A helical minibinder against a putative transcriptional regulator from Sphingomonas

The binder covers a patch of the target made up of a short helix, the loop and helix start that follow it, and a pair of strands joined by a turn. Aromatic rings and small residues lie there among polar and charged side chains. The target is a putative transcriptional regulator from Sphingomonas, possibly just one domain of it, and the binder is an 85-residue minibinder.

Target sequence: MKRLHTFPDSEVPLPTEAELEILKVIWEQGRSTVGSAHFDLNEQRTRGYTTVLKLMQVMLAKGLLTRVDSQRTHFYLPSVTEKQVRTAYVAEITRKLFGGSLFGLASFALSLTPTDEEIDDIRAILDTHDDTVSSPDG

Starting binder: SLLEEAKRHLEEFEEALEEMEEDEEVDEEIVQDLLGAVQALKDAINEFEDAIEEDEEPSEADVRYFRRQVRKYVRGARRLIRRAQ

A model of the two together, with the target as the first chain:
């Protein structure tokens, strides 16, 4: 019986695809209005303005965004980091498709024939994992 | 002034948007894009006005940022209006 992996920092709400697109824009802008987020999304023509407005209101209610109001302007800030969102997605897929086994997920990913460069990068990560236990204080 | 010019653009685009919303021949995607540009310009104006009220005079950085945002959104809105014609 394999031990189940516990994912720290995975207790953030899981964004939908549309919510993630908006988060990527807001992470890049730092803070956003609905108009500025929609305008930048428009280059990829993913959503209409009214849809982006409704999504950002839902994201606020879900806890993916917070809002800071000035006298005339509502600014939206991310309340989750990219690392937290990546962790939440990995946790969800590991639970649903790999029985809670991080090894199962990783083994499957490697079975998809990564390039020699990807294998070398993975080996470097594994080597530095051992080294990070002794990190100096700055 | 740059602020008065931006507000005149906003009024122009809001009128164009209302006409497009009533015109069944205009592609809804264009209407939605113009709505976004109008709101972006309005938000930029509001942000600049808030900065002025806090400090009474805008900094050079605030003016440069505002000018850049106005140019970006005005250019976008004009292109959309032309496409709707």
């Amino acid at each position: 019986m394999k031990r189940l992996h516990t994912f720290p920092d995975s207790e953030v709400p899981l964004p939908t695809e549309a919510e993630l697109e908006i988060l990527k824009v807001i992470w890049e802008q730092g803070r956003s209005t609905v108009g500025s987020a929609h305008f930048d999304l428009n280059e990829q023509r993913t959503r209409g303005y009214t849809t982006v407005l409704k999504l950002m209101q839902v994201m606020l209610a879900k806890g993916l965004l917070t809002r800071v109001d000035s006298q005339r302007t509502h600014f939206y800030l991310p309340s989750v980091t990219e690392k937290q969102v990546r962790t939440a997605y990995v946790a969800e897929i590991t639970r649903k498709l790999f029985g809670g086994s991080l090894f199962g997920l990783a083994s499957f990913a490697l079975s998809l024939t990564p390039t020699d460069e990807e294998i070398d990068d993975i080996r470097a990560i594994l080597d530095t994992h051992d080294d990070t236990v002794s990190s100096p204080d700055g | 002034s740059l602020l008065e010019e931006a507000k005149r653009h906003l009024e122009e685009f809001e009128e164009a948007l209302e006409e497009m919303e009533e015109d069944e021949e205009v592609d809804e995607e264009i209407v939605q894009d113009l709505l976004g540009a109008v709101q972006a310009l309005k938000d930029a104006i509001n942000e600049f006005e808030d900065a002025i009220e806090e400090d009474e005079e805008p900094s050079e950085a605030d003016v440069r940022y505002f000018r850049r945002q106005v140019r970006k959104y005005v250019r976008g809105a004009r292109r959309l209006i032309r496409r709707a014609q």

All structures and binding outcomes here come from computation, and none is an experimental measurement. At the start, the binder's second helix lies across the patch, with Gln32 and Leu35 near the target's Tyr49 and a group of acidic side chains around the target's Arg72. Its third helix adds Lys72 and Tyr73 against the target's Phe39. Edits always refer to the binder, and each trial is made on the running best and compared with it.

Trial 1 combines p.Leu35Glu and p.Asp50Glu, and the result is a much poorer predicted binder. In the starting design, Leu35 rests against the target's Tyr49, while Asp50 pairs with the target's Arg72 and hydrogen-bonds to its backbone and to Ser70. The variant has no reliable placement on the target. A charge in place of leucine or an overlong acid at position 50 could each be responsible.

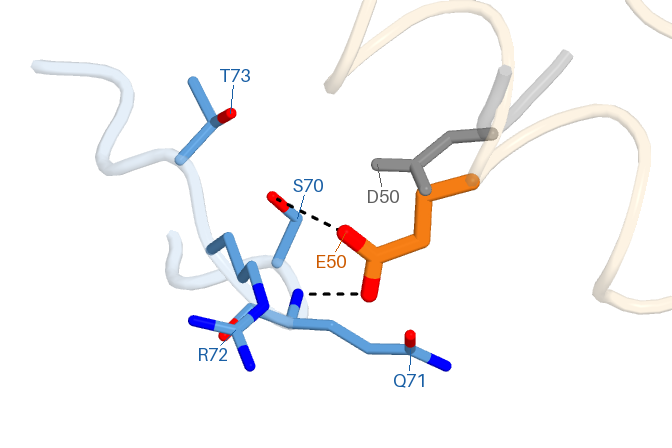
The p.Asp50Glu edit beside target Ser70, Gln71, Arg72 and Thr73, with the old side chain gray, the new one orange and target residues blue. Only one of the repeated predictions is pictured each time, with dashes for its possible hydrogen bonds; the text goes by what most predictions agree on, which may be fewer bonds.

Trial 2 makes p.Gln39Met, which is expected to enhance affinity. The glutamine lies against the target's Gly35 and Tyr49, and the methionine keeps only the contact with Tyr49. A flexible, nonpolar side chain probably suits the aromatic ring better than an amide that has no hydrogen-bonding partner on the target. Met39 joins the running best.

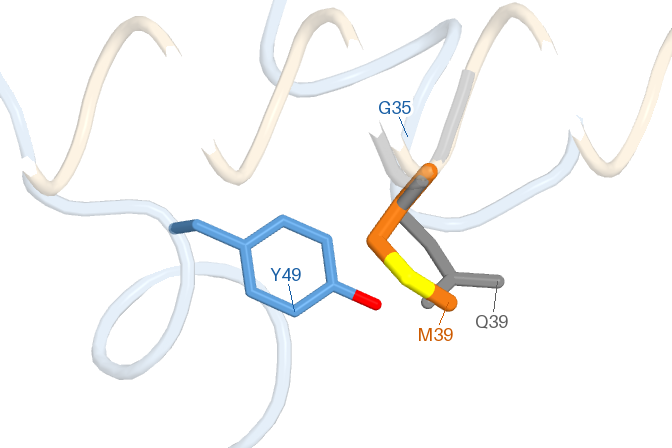
The p.Gln39Met edit with target Gly35 and Tyr49.

In trial 3, p.Glu29Ala with p.Glu49Leu is computed to be strongly unfavorable. Before the edits, the binder's Glu29 hydrogen-bonds to the target's Thr46, and its Glu49 forms a salt bridge with the target's Arg72. Neither replacement can make such bonds, and no dependable complex emerges. The two losses cannot be weighed separately.

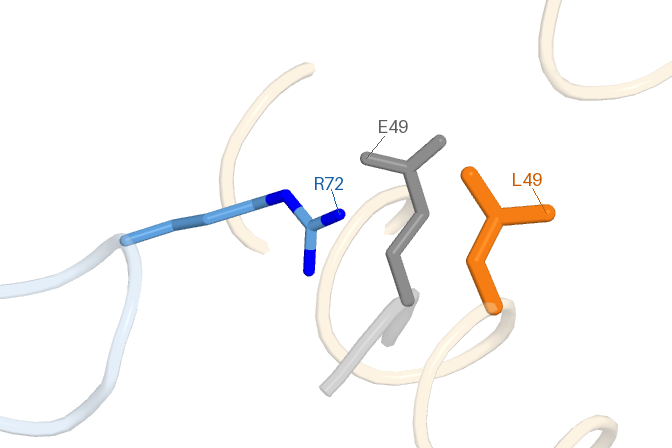
The p.Glu49Leu edit near target Arg72, laid onto the earlier design's pose.

Trial 4 brings together p.Leu35Met, p.Met39Arg and p.Asp50Glu, and is expected to reduce affinity sharply. The binder's position becomes uncertain. Both nonpolar side chains on the target's Tyr49 change, one of them to a positive charge, and the acid that bonds to the target's Ser70 and Arg72 grows longer. The shared p.Asp50Glu links this trial to trial 1, though it has companions both times.

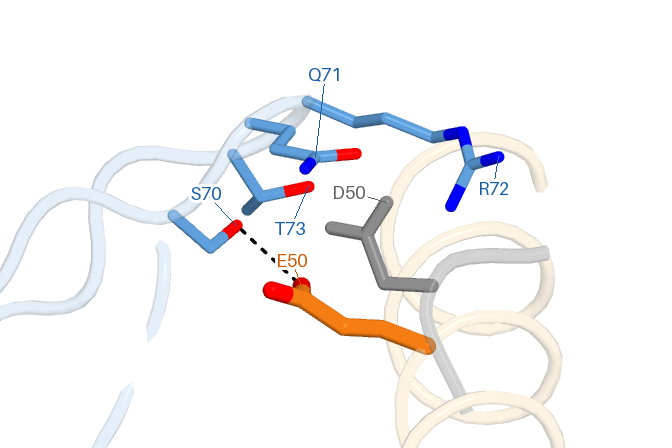
The p.Asp50Glu edit among target Ser70, Gln71, Arg72 and Thr73.

Trial 5 pairs p.Asp43Gln with p.Leu80Tyr and gives a better predicted binder. Gln43 keeps the aspartate's hydrogen bond and close contact with the target's Thr33, and also reaches the backbone of the target's Gly35. Leu80 has no lasting contact with the target, whereas Tyr80 hydrogen-bonds to the target's Asn42. The binder's Glu29 and Asp33 also gain salt bridges to the target's Arg45, although the binder's Arg83 comes close to that like charge. Extra polar reach at either edited position could explain the gain, and both edits are carried forward.

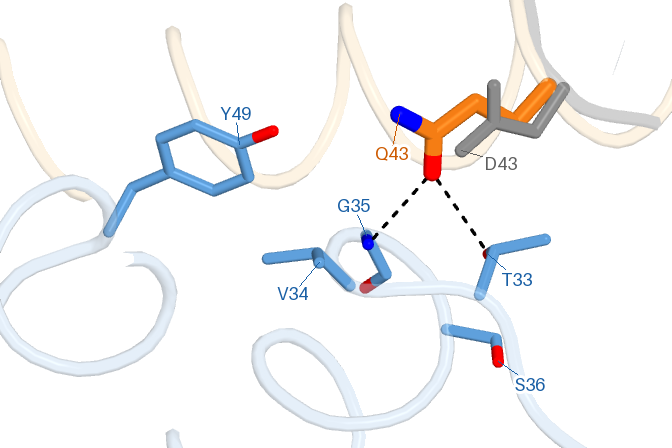
The p.Asp43Gln edit with target Thr33, Val34, Gly35, Ser36 and Tyr49.

For trial 6 the edit is p.Glu53Phe, and it is computed to be unfavorable. Glu53 forms a salt bridge with the target's Arg72, but the phenylalanine only grazes the target's Gln71 and Arg72. The binder's Glu29 also loses its bridge to the target's Arg45, and Glu49 fits less closely against the target's Arg72. The ring appears to offer too little in exchange for the charge pair.

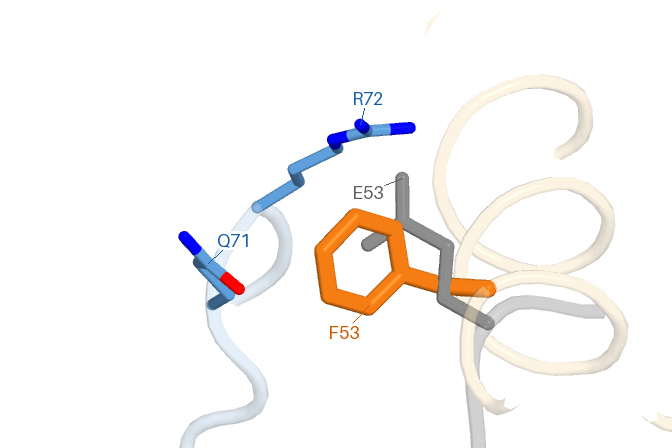
The p.Glu53Phe edit next to target Gln71 and Arg72.

With p.Asn46Tyr, p.Asp50Gln and p.Tyr80Gln, trial 7 yields a far poorer predicted binder. In the running best, Asn46 and Asp50 both sit against the target's Arg72, and Tyr80 bonds to the target's Asn42. The variant finds no convincing pose. Added bulk and lost charge beside the arginine are plausible causes, as is the shorter side chain at position 80.

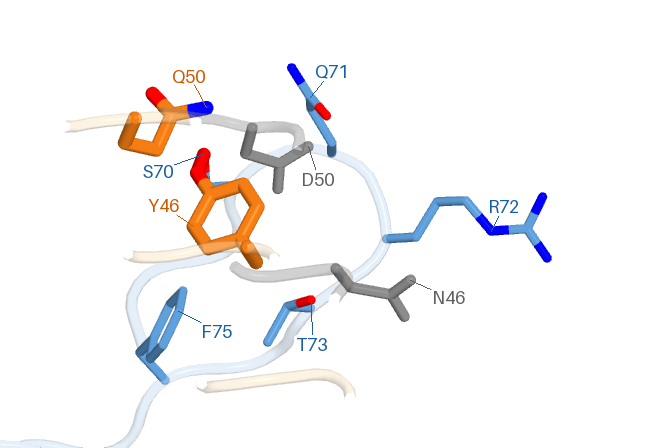
The p.Asn46Tyr and p.Asp50Gln edits with target Ser70, Gln71, Arg72, Thr73 and Phe75.

Trial 8 introduces p.Glu29Arg, p.Glu53Lys and p.Lys72Phe, which together are expected to reduce affinity. The binder's Arg29 and Lys53 place positive charges beside the target's Arg45 and Arg72, respectively, where the glutamates form salt bridges. The binder's Phe72 still touches the target's Phe39 but cannot pair with the target's Asp40 as lysine does. Asp50 loses its hydrogen bonds to the target, while Asn46 gains one to the target's Arg72. Poorer charge matching is the likely explanation.

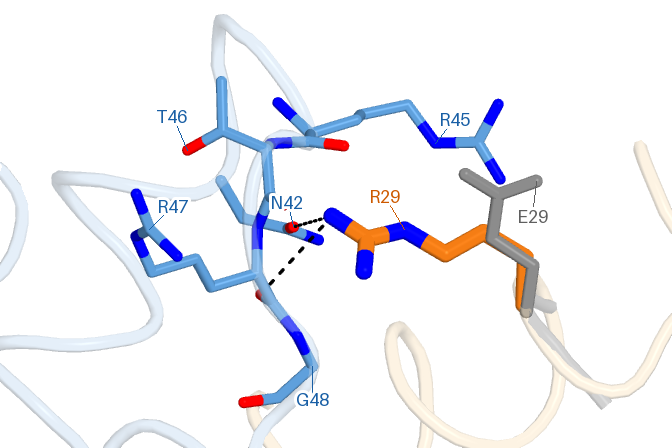
The p.Glu29Arg edit near target Asn42, Arg45, Thr46, Arg47 and Gly48.

Trial 9 consists of p.Glu19Ala, p.Glu47Pro and p.Phe48Tyr, a set computed to be favorable. Binder positions 19 and 48 have no persistent target contact before or after. Pro47 gives up the glutamate's salt bridge to the target's Arg31, stays against the target's Phe75 and adds contact with Thr73 on the same strands. Nearby, the binder's Asn46 and Glu54 gain hydrogen bonds to the target's Arg72 and Gln71, respectively, while Asp50 loses those to the target's Ser70 and Arg72 backbone. Proline usually strains a helix, but its compact ring may fit this spot well. No edit can be credited alone, and all three enter the running best.

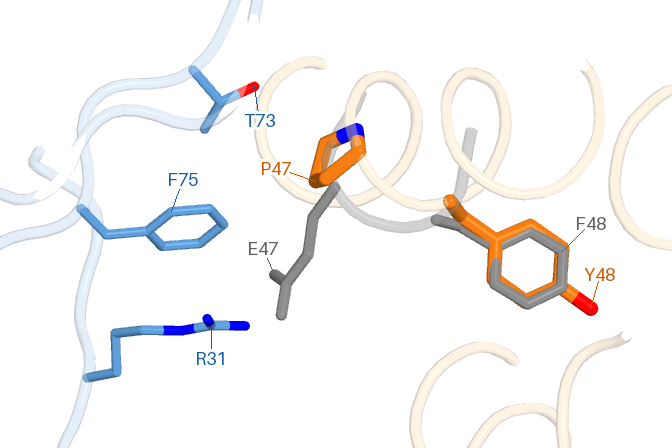
The p.Glu47Pro and p.Phe48Tyr edits with target Arg31, Thr73 and Phe75.

Trial 10 applies p.Gln32Arg and p.Glu54Tyr, producing a poorer predicted binder. Gln32 hydrogen-bonds to the backbone of the target's Tyr49 and Thr50 and to the Thr50 side chain. Arg32 retains only the contact with the target's Gly48, and Leu35 comes away from the target's Tyr49. Because Tyr54 preserves the bond to the target's Gln71, position 32 is the likelier cause: an amide can accept hydrogen bonds from backbone NH groups, and an arginine side chain cannot.

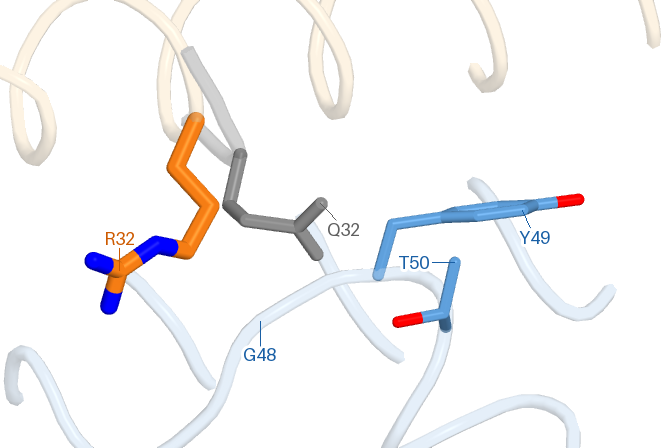
The p.Gln32Arg edit with target Gly48, Tyr49 and Thr50.

In trial 11, p.Ala40Leu, p.Lys72Ser and p.Tyr73Leu are expected to reduce affinity greatly. No trustworthy pose remains. Ala40 sits directly against the target's Gly35, where leucine may not fit. The other edits shrink the side chains covering the target's Phe39, removing the lysine that pairs with the target's Asp40 and the ring that touches the target's Ser36. Crowding, lost coverage or both could be at work.

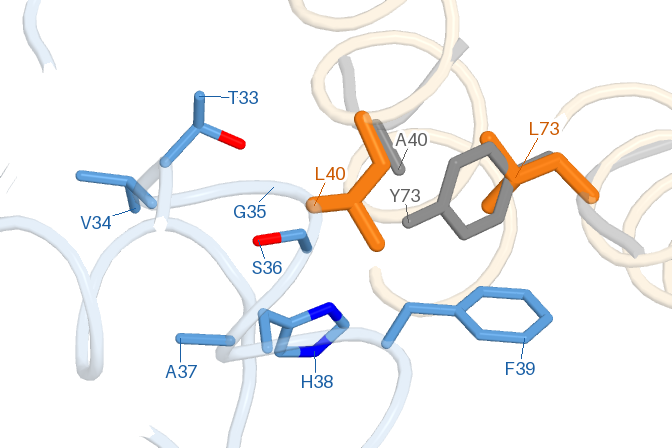
The p.Ala40Leu and p.Tyr73Leu edits along target Thr33 to Phe39, laid onto the earlier design's pose.

The edits of trial 12, p.Gln32Leu and p.Tyr73Glu, are computed to be highly unfavorable. Leucine cannot reproduce the glutamine's hydrogen bonds to the target's Tyr49 and Thr50, and glutamate puts a charge where an aromatic ring meets the target's Phe39. The variant cannot be placed with confidence, so these explanations rest on the earlier contacts.

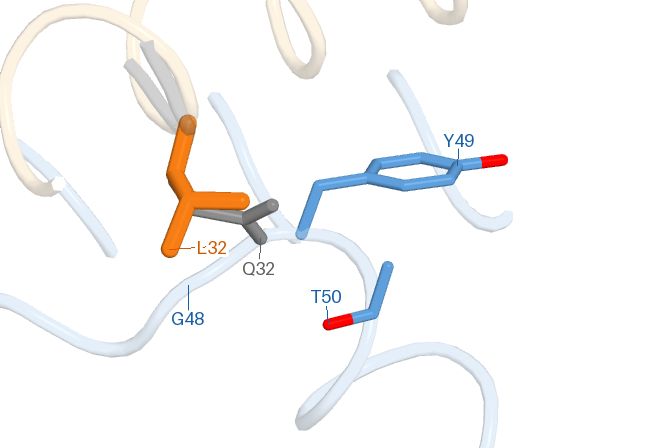
The p.Gln32Leu edit by target Gly48, Tyr49 and Thr50, laid onto the earlier design's pose.

Trial 13 carries p.Gln43Ala, p.Glu49Met and p.Asp50Thr, and is a much poorer predicted binder. Alanine lacks the amide that bonds to the target's Thr33 and Gly35, and the other edits neutralize acids that pair with the target's Arg72. The binding arrangement is left unresolved, perhaps because separate polar anchors go at once.

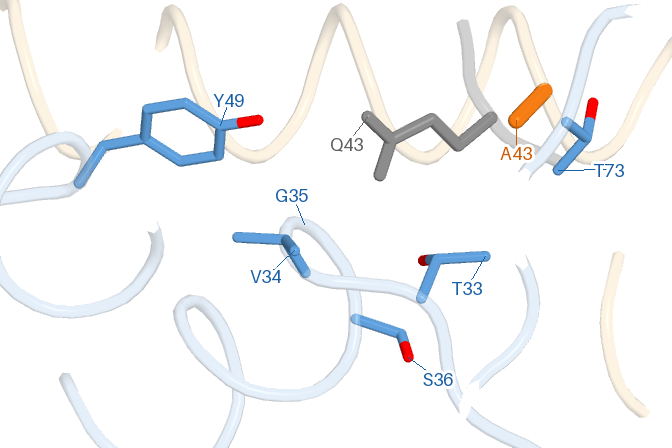
The p.Gln43Ala edit near target Thr33, Gly35 and Ser36, laid onto the earlier design's pose.

Trial 14 makes p.Glu29Ile, p.Leu35Val and p.Arg79Pro, and affinity is expected to fall. Binder positions 29 and 79 make no regular target contact in either design, and Val35 still touches the target's Tyr49, so contacts at the edited sites do not explain the result. Elsewhere, the binder's Ala37 and Tyr73 part from the target's Phe39 and Ser36, respectively, and Tyr80 switches from the target's Asn42 to Arg45. The proline may be disturbing the third helix.

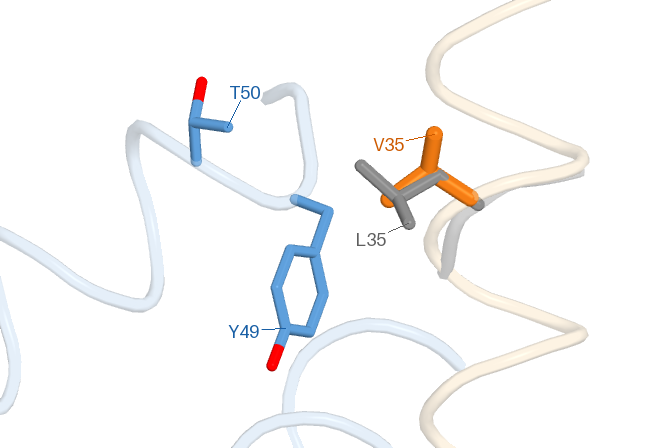
The p.Leu35Val edit with target Tyr49 and Thr50.

Trial 15 combines p.Glu49Lys, p.Asp50Asn and p.Tyr73Gly, with an effect computed to be very unfavorable. The binder's Lys49 and Gly73 both lose touch with the target. Asn50 hydrogen-bonds to the target's Gln71 backbone and Arg72 but cannot form a salt bridge. The binder's Glu53 takes up a bridge to that arginine, and Pro47 and Ala51 reach the target's Gln71, while Asn46 leaves the arginine and Ala37 leaves the target's Phe39. The new contacts apparently cannot make up for the missing acids and ring.

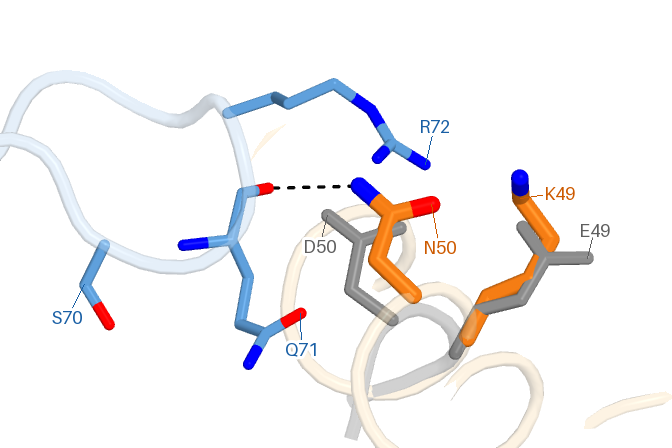
The p.Asp50Asn and p.Glu49Lys edits with target Ser70, Gln71 and Arg72.

Trial 16 makes p.Gly36Pro, which is expected to reduce affinity substantially. Gly36 only brushes the target's Gly35, His38 and Tyr49, yet with proline there the binder has no credible pose. The glycine probably lets the helix approach closely, and proline may crowd the target or bend the helix in the middle of the interface.

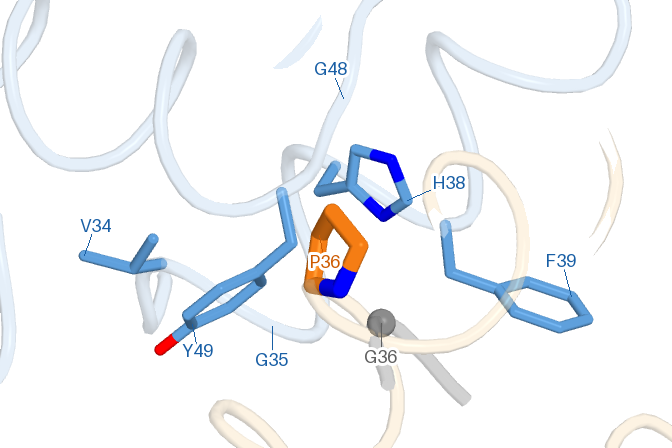
The p.Gly36Pro edit near target Gly35, His38 and Tyr49, laid onto the earlier design's pose.

The best design overall is the one from trial 9. It carries p.Glu19Ala, p.Gln39Met, p.Asp43Gln, p.Glu47Pro, p.Phe48Tyr and p.Leu80Tyr, has a confidently modelled interface and is a far better predicted binder than the start.

Final binder: SLLEEAKRHLEEFEEALEAMEEDEEVDEEIVQDLLGAVMALKQAINPYEDAIEEDEEPSEADVRYFRRQVRKYVRGARRYIRRAQ

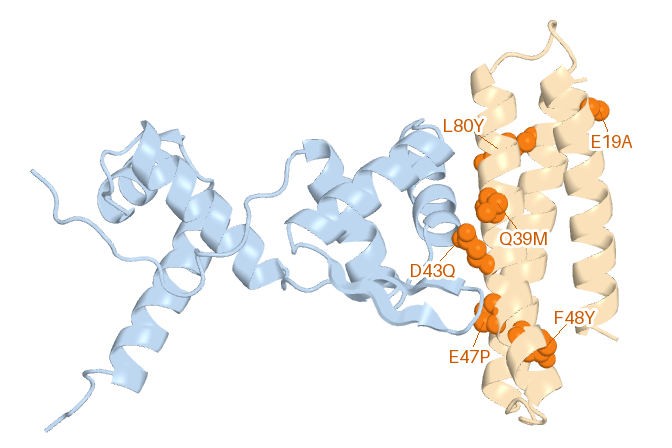
The whole final complex, with the target pale blue, the binder pale orange and side chains that differ from the start as orange spheres.

Against this target, the predictions favor nonpolar side chains on the exposed aromatic rings: binder Leu35 and Met39 on the target's Tyr49, Pro47 on its Phe75, and Ala37 and Tyr73 on its Phe39, with the binder's Lys72 covering the same ring and pairing with the target's Asp40. They favor small residues at binder positions 36 and 40, facing the target's Gly35. Glutamines at 32 and 43 supply hydrogen bonds to the target's backbone and threonines, and Tyr80 reaches the target's Asn42. Around the target's Arg72, the preference is for Asn46 and acids at 49, 50 and 53.

The predictions disfavor proline at binder position 36 and phenylalanine at 53, each tested alone. The other cautions come from combined edits and are less certain: avoid replacing the binder's Gln32, Glu49, Asp50 or Tyr73, placing positive charge beside the target's arginines, or putting charged side chains on the target's Tyr49.